# Designing a minibinder against a bacterial toxin

The target is a bacterial toxin, or possibly one domain of it: MKSKIIYRFDPEKNTLLINKRGISFEEIISILEATGPIDVISHPNIKKYPKQEMYVIEIDSYIYLVPFVREKNSIFLKTVFPSRKATKKYLSEVIKYV

The starting binder has this sequence: SLLRFRLLKTMSGEDRERMLATAGQAEEAGRRTAEALAKRPELSRQESIERMRAAASAFVAKHGPQFPDERARRQLYLVFLGGFFFRQRRLRAQ

The two are predicted to dock like this:
């Protein structure tokens, strides 16, 4: 628990994500450091992204997927996108009690 | 949130009420921190995040020990973050 994971990302991609979705990699990293991801899953397109996994995280009662690749000393975050399918899968119990 | 939902299911009525009240305070503290840091345009995004994290940690250090379950501390931290980033997004949109 005391090991610090080093997260890296492309600053230009971060700016695009902030403008497009209002979500920064800094927010994602803060969540990962505070509680960890809900889950880690393989990228569905294994031919195009064979080494890529995705963090499953919750922001504002919705599930976001965060594709990343593992590096020698760090994790490189590629992007973030919402997933309706994952929201239904991971938050089904919470949604029932609205 | 999923974490809050699972945590509250394990708590008694009095503990649950106290947790909900403290979580509301955490969310409000996060929002106020975002407002305060928005008045500091000279800070980089990274510097603002570092200050937010320190404020969140201070809130949890002050209010978290009243709850025996360590998951409550993690939830309070997450709720502080939620308040901060939600308010920050709205401030950017103005």
């Amino acid at each position: 628990m005391k090991s610090k994971i080093i997260y890296r990302f492309d600053p230009e991609k971060n700016t695009l994500l902030i403008n497009k979705r209002g979500i920064s990699f800094e927010e994602i990293i803060s969540i990962l450091e505070a509680t960890g991801p809900i889950d880690v899953i393989s990228h569905p397109n294994i031919k195009k992204y064979p080494k890529q996994e995705m963090y499953v995280i919750e922001i504002d009662s919705y599930i976001y997927l965060v594709p990343f690749v593992r590096e020698k000393n760090s994790i490189f975050l590629k992007t973030v996108f919402p997933s309706r399918k994952a929201t239904k899968k991971y938050l089904s119990e919470v949604i029932k009690y609205v | 949130s999923l974490l809050r939902f699972r945590l509250l299911k394990t708590m008694s009525g009095e503990d649950r009420e106290r947790m909900l009240a403290t979580a509301g305070q955490a969310e409000e503290a996060g929002r106020r921190t975002a407002e305060a840091l928005a008045k500091r345009p000279e800070l980089s995004r990274q510097e603002s995040i570092e200050r937010m994290r320190a404020a969140a940690s201070a809130f949890v250090a002050k209010h978290g020990p009243q709850f025996p379950d360590e998951r409550a501390r993690r939830q309070l931290y997450l709720v502080f973050l939620g308040g901060f980033f939600f308010r920050q997004r709205r401030l950017r949109a103005q």

Every structure and every change in binding described here comes from computation, not from measurement.

## The binder's fourth helix

What happens if we change the binder's glutamine 75 to methionine? Predicted binding is sharply reduced relative to the parent, the best design so far. Gln75 has no steady contact with the target, yet with Met75 the binder can no longer be placed with confidence. The contacts do not explain this.

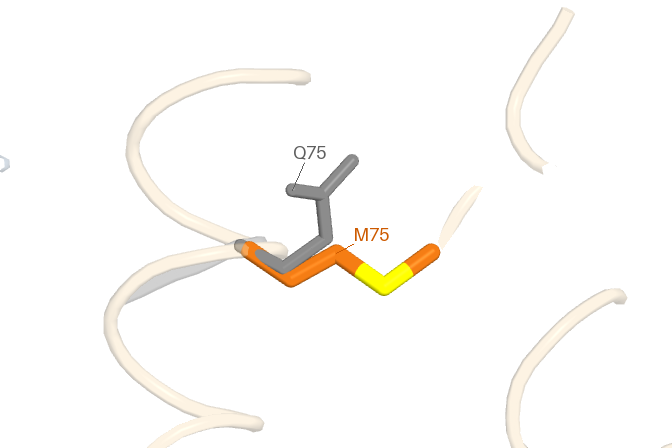
Glutamine 75 to methionine, laid onto the parent's pose, with the old side chain gray and the new one orange; target residues, blue in these close-ups, are too distant to appear. Dashes in these pictures mark polar contacts in a single prediction; the discussion ignores those that don't recur across predictions.

How does phenylalanine 85 to methionine fare on the same helix? It is predicted to destabilize the complex severely. Phe85 rests against the target's Glu27, whereas the variant has no reliable binding arrangement. Methionine is also hydrophobic, but a flexible chain may be a poor replacement for a broad, rigid ring.

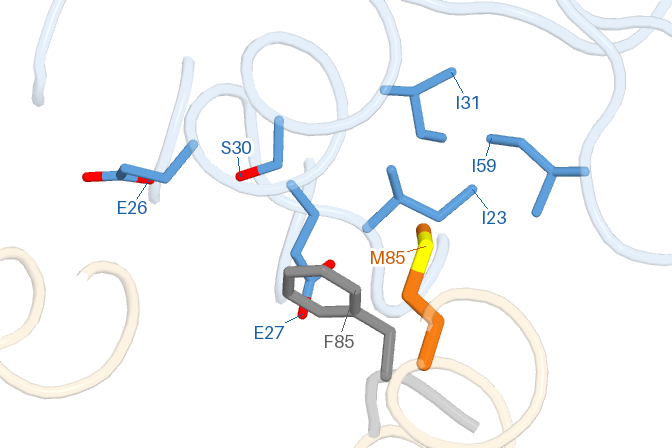
Phenylalanine 85 to methionine, with the target's Ile23, Glu26, Glu27, Ser30, Ile31 and Ile59.

## The first and third helices

What comes of pairing phenylalanine 5 to histidine with isoleucine 49 to tryptophan? Predicted binding is greatly improved, and this design becomes the parent. In helix 1, Phe5 lies against the target's Glu93, Val94 and Tyr97, while His5 keeps only Val94. In helix 3, Ile49 touches Glu26, while Trp49 also reaches Ile29 and forms a hydrogen bond to Ser30, which the binder's Arg53 gives up.

Tryptophan offers both a wide nonpolar face and a hydrogen bond donor, so it is a plausible source of the gain. With both substitutions made together, however, neither can take the credit.

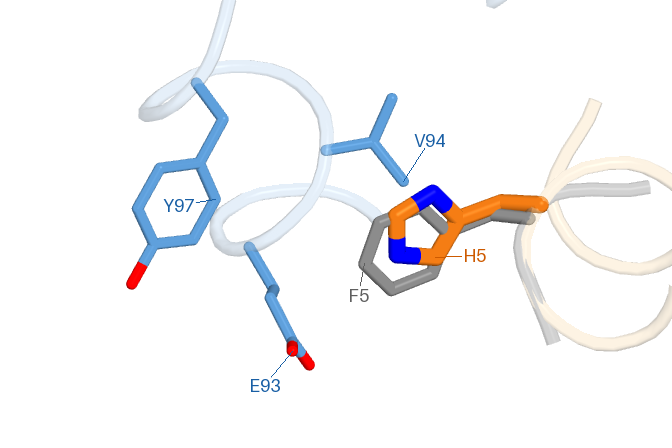
Phenylalanine 5 to histidine, beside the target's Glu93, Val94 and Tyr97.

Suppose we now change tryptophan 49 to lysine and arginine 53 to tyrosine? The pair is predicted to be very harmful, and the binder's placement becomes uncertain. Lysine lacks the ring that covers the target's Glu26 and Ile29. Tyrosine removes a positive charge near the target's like-charged Lys4, but cannot replace Arg53's salt bridge to Glu33. Either loss could be responsible.

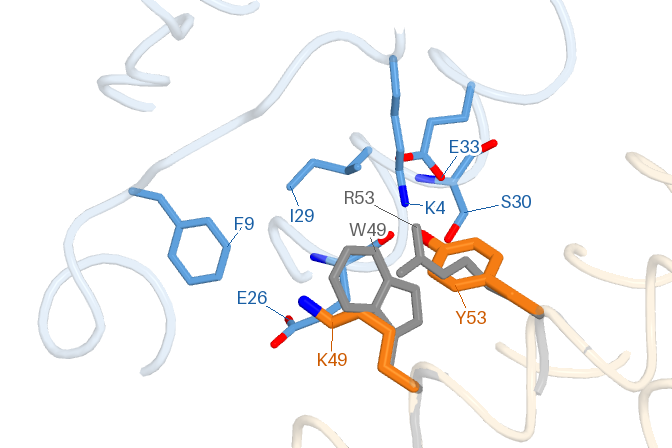
Tryptophan 49 to lysine and arginine 53 to tyrosine, laid onto the parent's pose near the target's Lys4, Glu26, Ile29, Ser30 and Glu33.

## Along the target helix from Glu26 to Thr35

What do tyrosine 77 to proline and phenylalanine 85 to tyrosine do together? They greatly reduce predicted binding. In the parent, these helix 4 residues meet the target's Ala34 and Glu27, but the variant finds no dependable fit. Proline tends to disrupt helices, and the added hydroxyl at 85 may crowd its neighbors. This trial cannot separate the two effects.

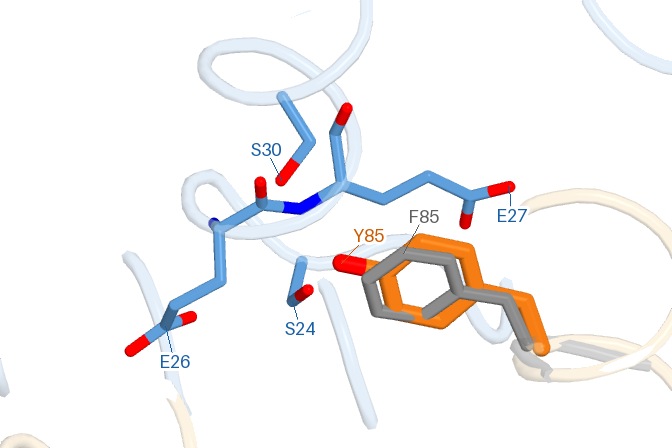
Phenylalanine 85 to tyrosine, laid onto the parent's pose by the target's Ser24, Glu26, Glu27 and Ser30.

And arginine 74 to histidine, earlier in helix 4? Here predicted binding is reduced. Both side chains touch the target's Thr35, so the contacts offer little explanation. Arginine's reach or positive charge may suit this spot better than a short, mostly neutral ring.

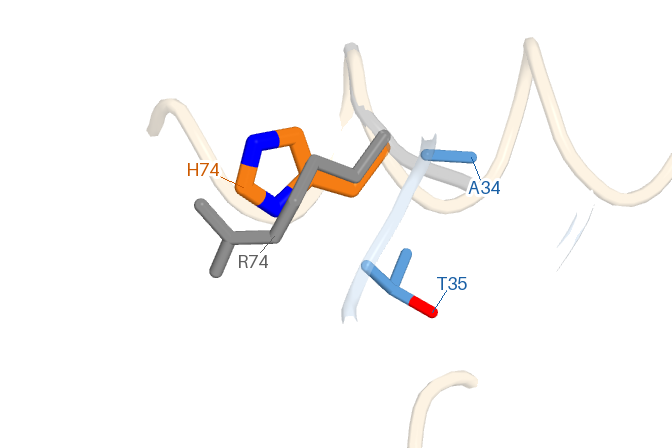
Arginine 74 to histidine, next to the target's Ala34 and Thr35.

What follows from reversing a charge in helix 3, with arginine 45 to glutamate? Predicted binding is essentially unchanged, and the parent stays. Arg45 leans on the target's Glu26 and forms a salt bridge with it, while Glu45 puts one negative charge near another. That looks costly, but the pairing apparently contributes little, perhaps because water screens the charges.

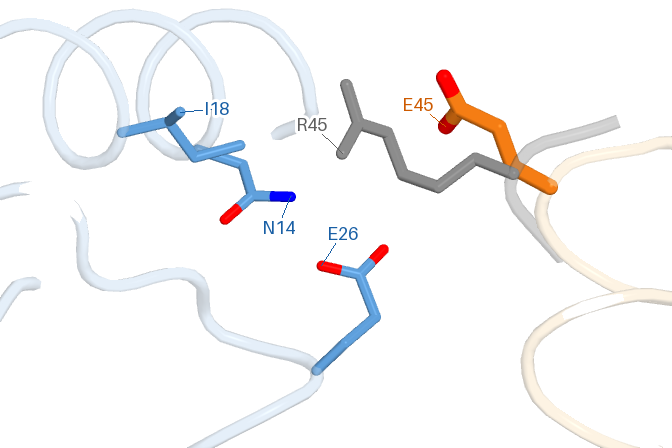
Arginine 45 to glutamate, with the target's Asn14, Ile18 and Glu26.

How about arginine 89 to histidine, late in helix 4? This substitution is predicted to destabilize the complex greatly, leaving the binder's position in doubt. Arg89 forms salt bridges with the target's Glu27 and Asp60, lies against Gly22 and donates a hydrogen bond to that glycine's backbone. Histidine probably has neither the length nor the charge to maintain this network. Compared with Arg45, this arginine shows how differently two salt-bridging residues can matter.

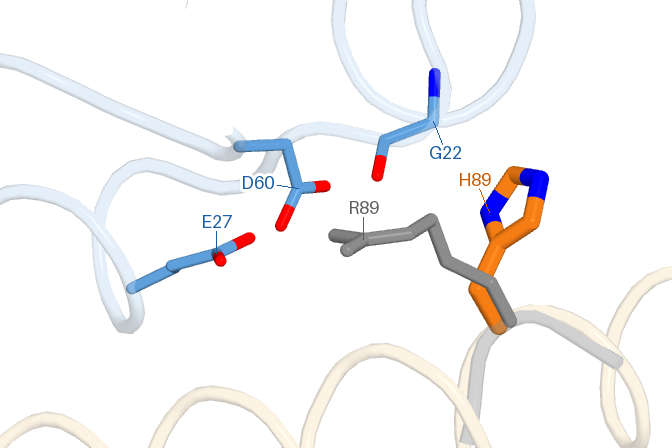
Arginine 89 to histidine, laid onto the parent's pose near the target's Gly22, Glu27 and Asp60.

What is the effect of phenylalanine 85 to leucine? It is predicted to be very harmful. The contact between Phe85 and the target's Glu27 gives way to a complex that cannot be modelled confidently. Leucine and methionine each fare badly as single substitutions, which suggests that the site needs the ring's size and shape as well as its hydrophobicity.

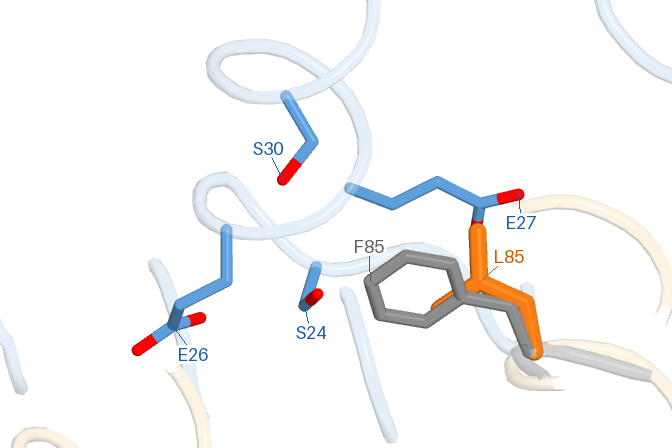
Phenylalanine 85 to leucine, laid onto the parent's pose beside the target's Ser24, Glu26, Glu27 and Ser30.

Where does leucine 78 to asparagine take us? Predicted binding is improved, and the variant becomes the new parent, keeping His5 and Trp49. Leu78, in helix 4, touches the target's Ile31 and Thr35, whereas Asn78 touches only Thr35. The binder's Arg92 also loses contact with the target's Ile18. Lost contacts do not explain a gain, though a compact polar side chain may sit more comfortably beside threonine's hydroxyl.

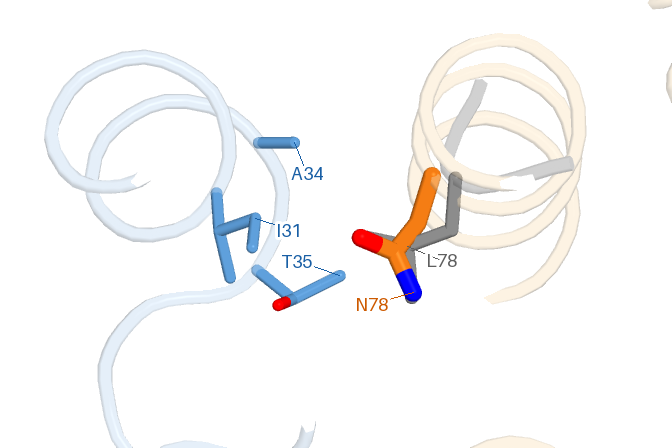
Leucine 78 to asparagine, with the target's Ile31, Ala34 and Thr35.

## The second helix and the middle of the fourth

What does one added methyl group do, in the binder's glycine 30 to alanine? It reduces predicted binding by a large margin. Neither version of this helix 2 residue makes steady contact with the target, yet the interface shifts. The binder's Leu3 gains the target's Thr35 and Arg45 gains Ile18, while Leu81 loses Ile31. The methyl group may push the binder's own helices out of alignment.

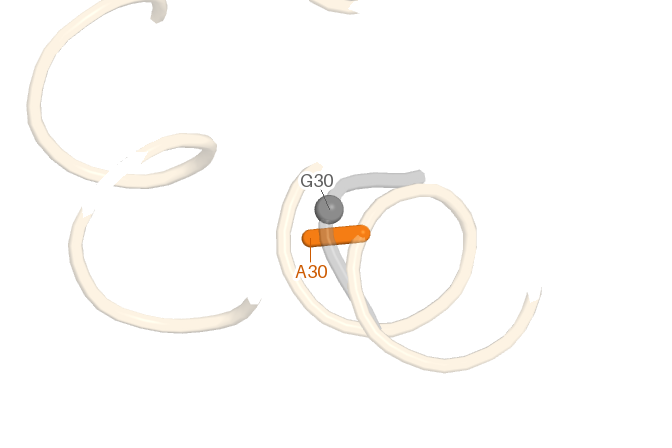
Glycine 30 to alanine, with no target residue near enough to be drawn.

Now, what about leucine 81 to lysine? The substitution is predicted to destabilize the complex strongly, and no trustworthy arrangement emerges. Leu81 sits against the target's Ser30 and Ile31. Lysine would probably bury a charge against these uncharged residues, paying to shed water without gaining a salt bridge.

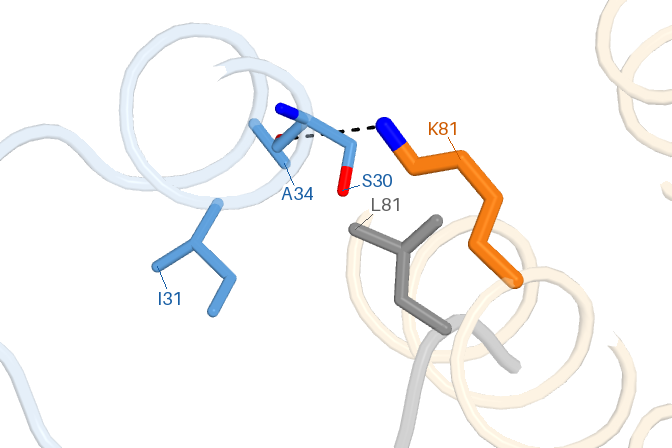
Leucine 81 to lysine, by the target's Ser30, Ile31 and Ala34.

## The amino terminus and its partners across the interface

What if we combine leucine 2 to tyrosine with arginine 74 to tyrosine? Predicted binding is much reduced, and the docking becomes uncertain. Leu2, in helix 1, nestles among the target's Ile38, Glu93 and Val94, with a backbone hydrogen bond to Glu58. Arg74 only grazes Ala34 and Thr35 in this parent. Tyrosine might be too bulky for Leu2's niche, but this trial alone cannot assign the blame.

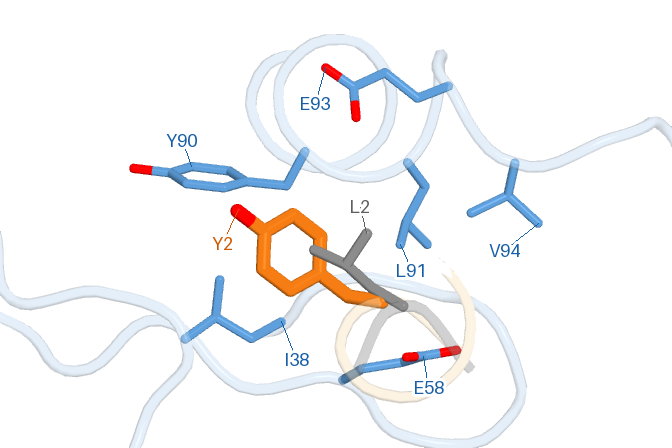
Leucine 2 to tyrosine, among the target's Ile38, Glu58, Tyr90, Leu91, Glu93 and Val94.

What, then, does arginine 74 to tyrosine do alone? It is predicted to be very harmful, so the previous result need not involve position 2 at all. Tyr74 brushes the target's Ala34 and Thr35 just as lightly as arginine does, but the binder's Leu2 loses Ile38. As with histidine, a ring replaces a long, charged chain, and here it may alter how the whole binder sits.

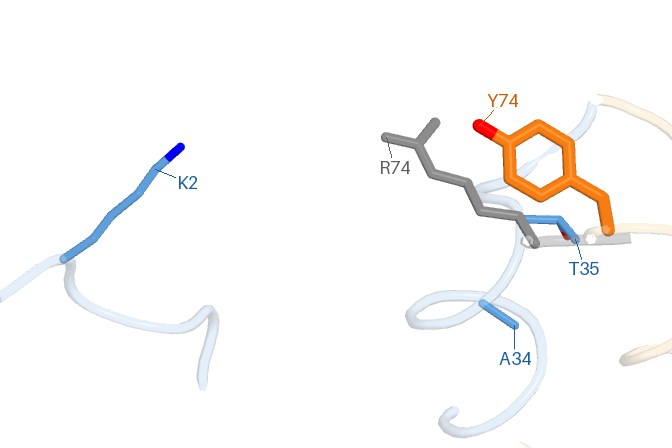
Arginine 74 to tyrosine, with the target's Lys2, Ala34 and Thr35.

How do glutamate 70 to serine and leucine 81 to arginine fare together in helix 4? They greatly reduce predicted binding and leave the binder without a convincing placement. Glu70 has no steady target contact, while Leu81 covers the target's Ser30 and Ile31. A charge at 81 is the likelier culprit, given the lysine result, although Ser70 may contribute.

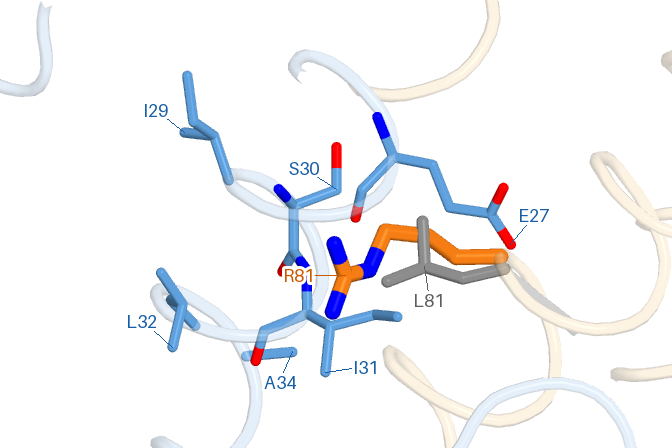
Leucine 81 to arginine, laid onto the parent's pose along the target's Glu27, Ser30, Ile31 and Ala34.

What happens with arginine 53 to isoleucine plus arginine 89 to tyrosine? The pair is predicted to destabilize the complex severely, and its geometry cannot be trusted. Neutral side chains cannot replace Arg53's salt bridge to the target's Glu33, or Arg89's to Glu27 and Asp60. The histidine trial suggests that losing Arg89 could be enough, so Arg53's share remains unknown.

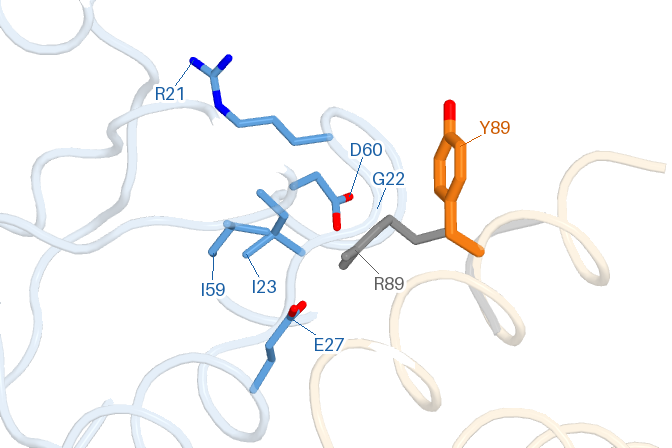
Arginine 89 to tyrosine, laid onto the parent's pose near the target's Arg21, Gly22, Glu27 and Asp60.

And if we pair leucine 2 to asparagine with arginine 89 to threonine? Once more predicted binding is sharply reduced, with no clear way for the chains to meet. Asparagine brings a polar group to the target's nonpolar Ile38 and Val94, while threonine is short and uncharged where Glu27 and Asp60 await a partner. Both look unfavorable, but Arg89's loss again masks any effect at position 2.

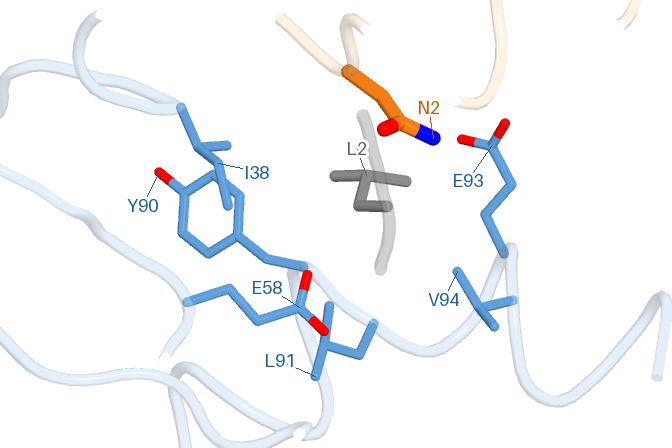
Leucine 2 to asparagine, laid onto the parent's pose among the target's Ile38, Glu58, Glu93 and Val94.

What results from serine 1 to arginine together with asparagine 78 to methionine? The combination is predicted to be very harmful. Ser1, in the loop before helix 1, skims the target's Glu58 and Val94, while Arg1 makes no steady contact. Met78 keeps Thr35 and regains Ile31, and the binder's Arg92 returns to Ile18.

Meanwhile, the binder's Leu2 loses the target's Ile38, Leu81 loses Ile31, and Arg6 loses a salt bridge to Glu93. The contacts at 78 resemble those of the less favorable leucine, but Arg1 could equally be disturbing helix 1.

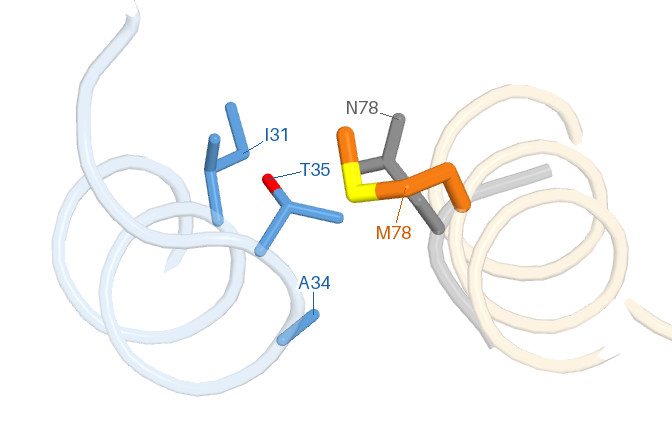
Asparagine 78 to methionine, beside the target's Ile31, Ala34 and Thr35.

## The interface as a whole

The best design carries phenylalanine 5 to histidine, isoleucine 49 to tryptophan and leucine 78 to asparagine. Its predicted binding is greatly improved over the start, and its interface is modelled with confidence.

Its sequence is: SLLRHRLLKTMSGEDRERMLATAGQAEEAGRRTAEALAKRPELSRQESWERMRAAASAFVAKHGPQFPDERARRQLYNVFLGGFFFRQRRLRAQ

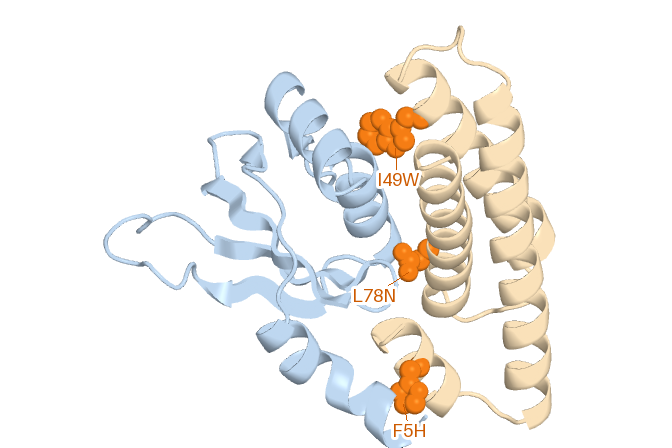
The final complex, with the target pale blue, the binder pale orange and the side chains that differ from the start as orange spheres.

So what does this target want from a binder? Along helix 4, the predictions favor a long, positive Arg89 reaching the target's Gly22, Glu27 and Asp60, an aromatic Phe85 against Glu27, and a nonpolar Leu81 over Ser30 and Ile31. Near the target's Thr35, they prefer polar Asn78 to leucine, and Arg74 to either ring tried.

They also favor Trp49, spanning the target's Glu26, Ile29 and Ser30, together with His5, which meets Val94 and Tyr97 in the final model. Further contacts come from the binder's Leu2 at Ile38 and Val94, Tyr77 at Ala34, and the salt bridges of Arg6 to Glu93 and Arg53 to Glu33, though no trial tests these singly. Position 45 tolerates either charge.

The predictions argue against a charge at 81, an aliphatic chain at 85 and giving up the arginine at 89. They also favor keeping the binder's Gly30 and Gln75, since even residues without steady target contacts can be costly to replace.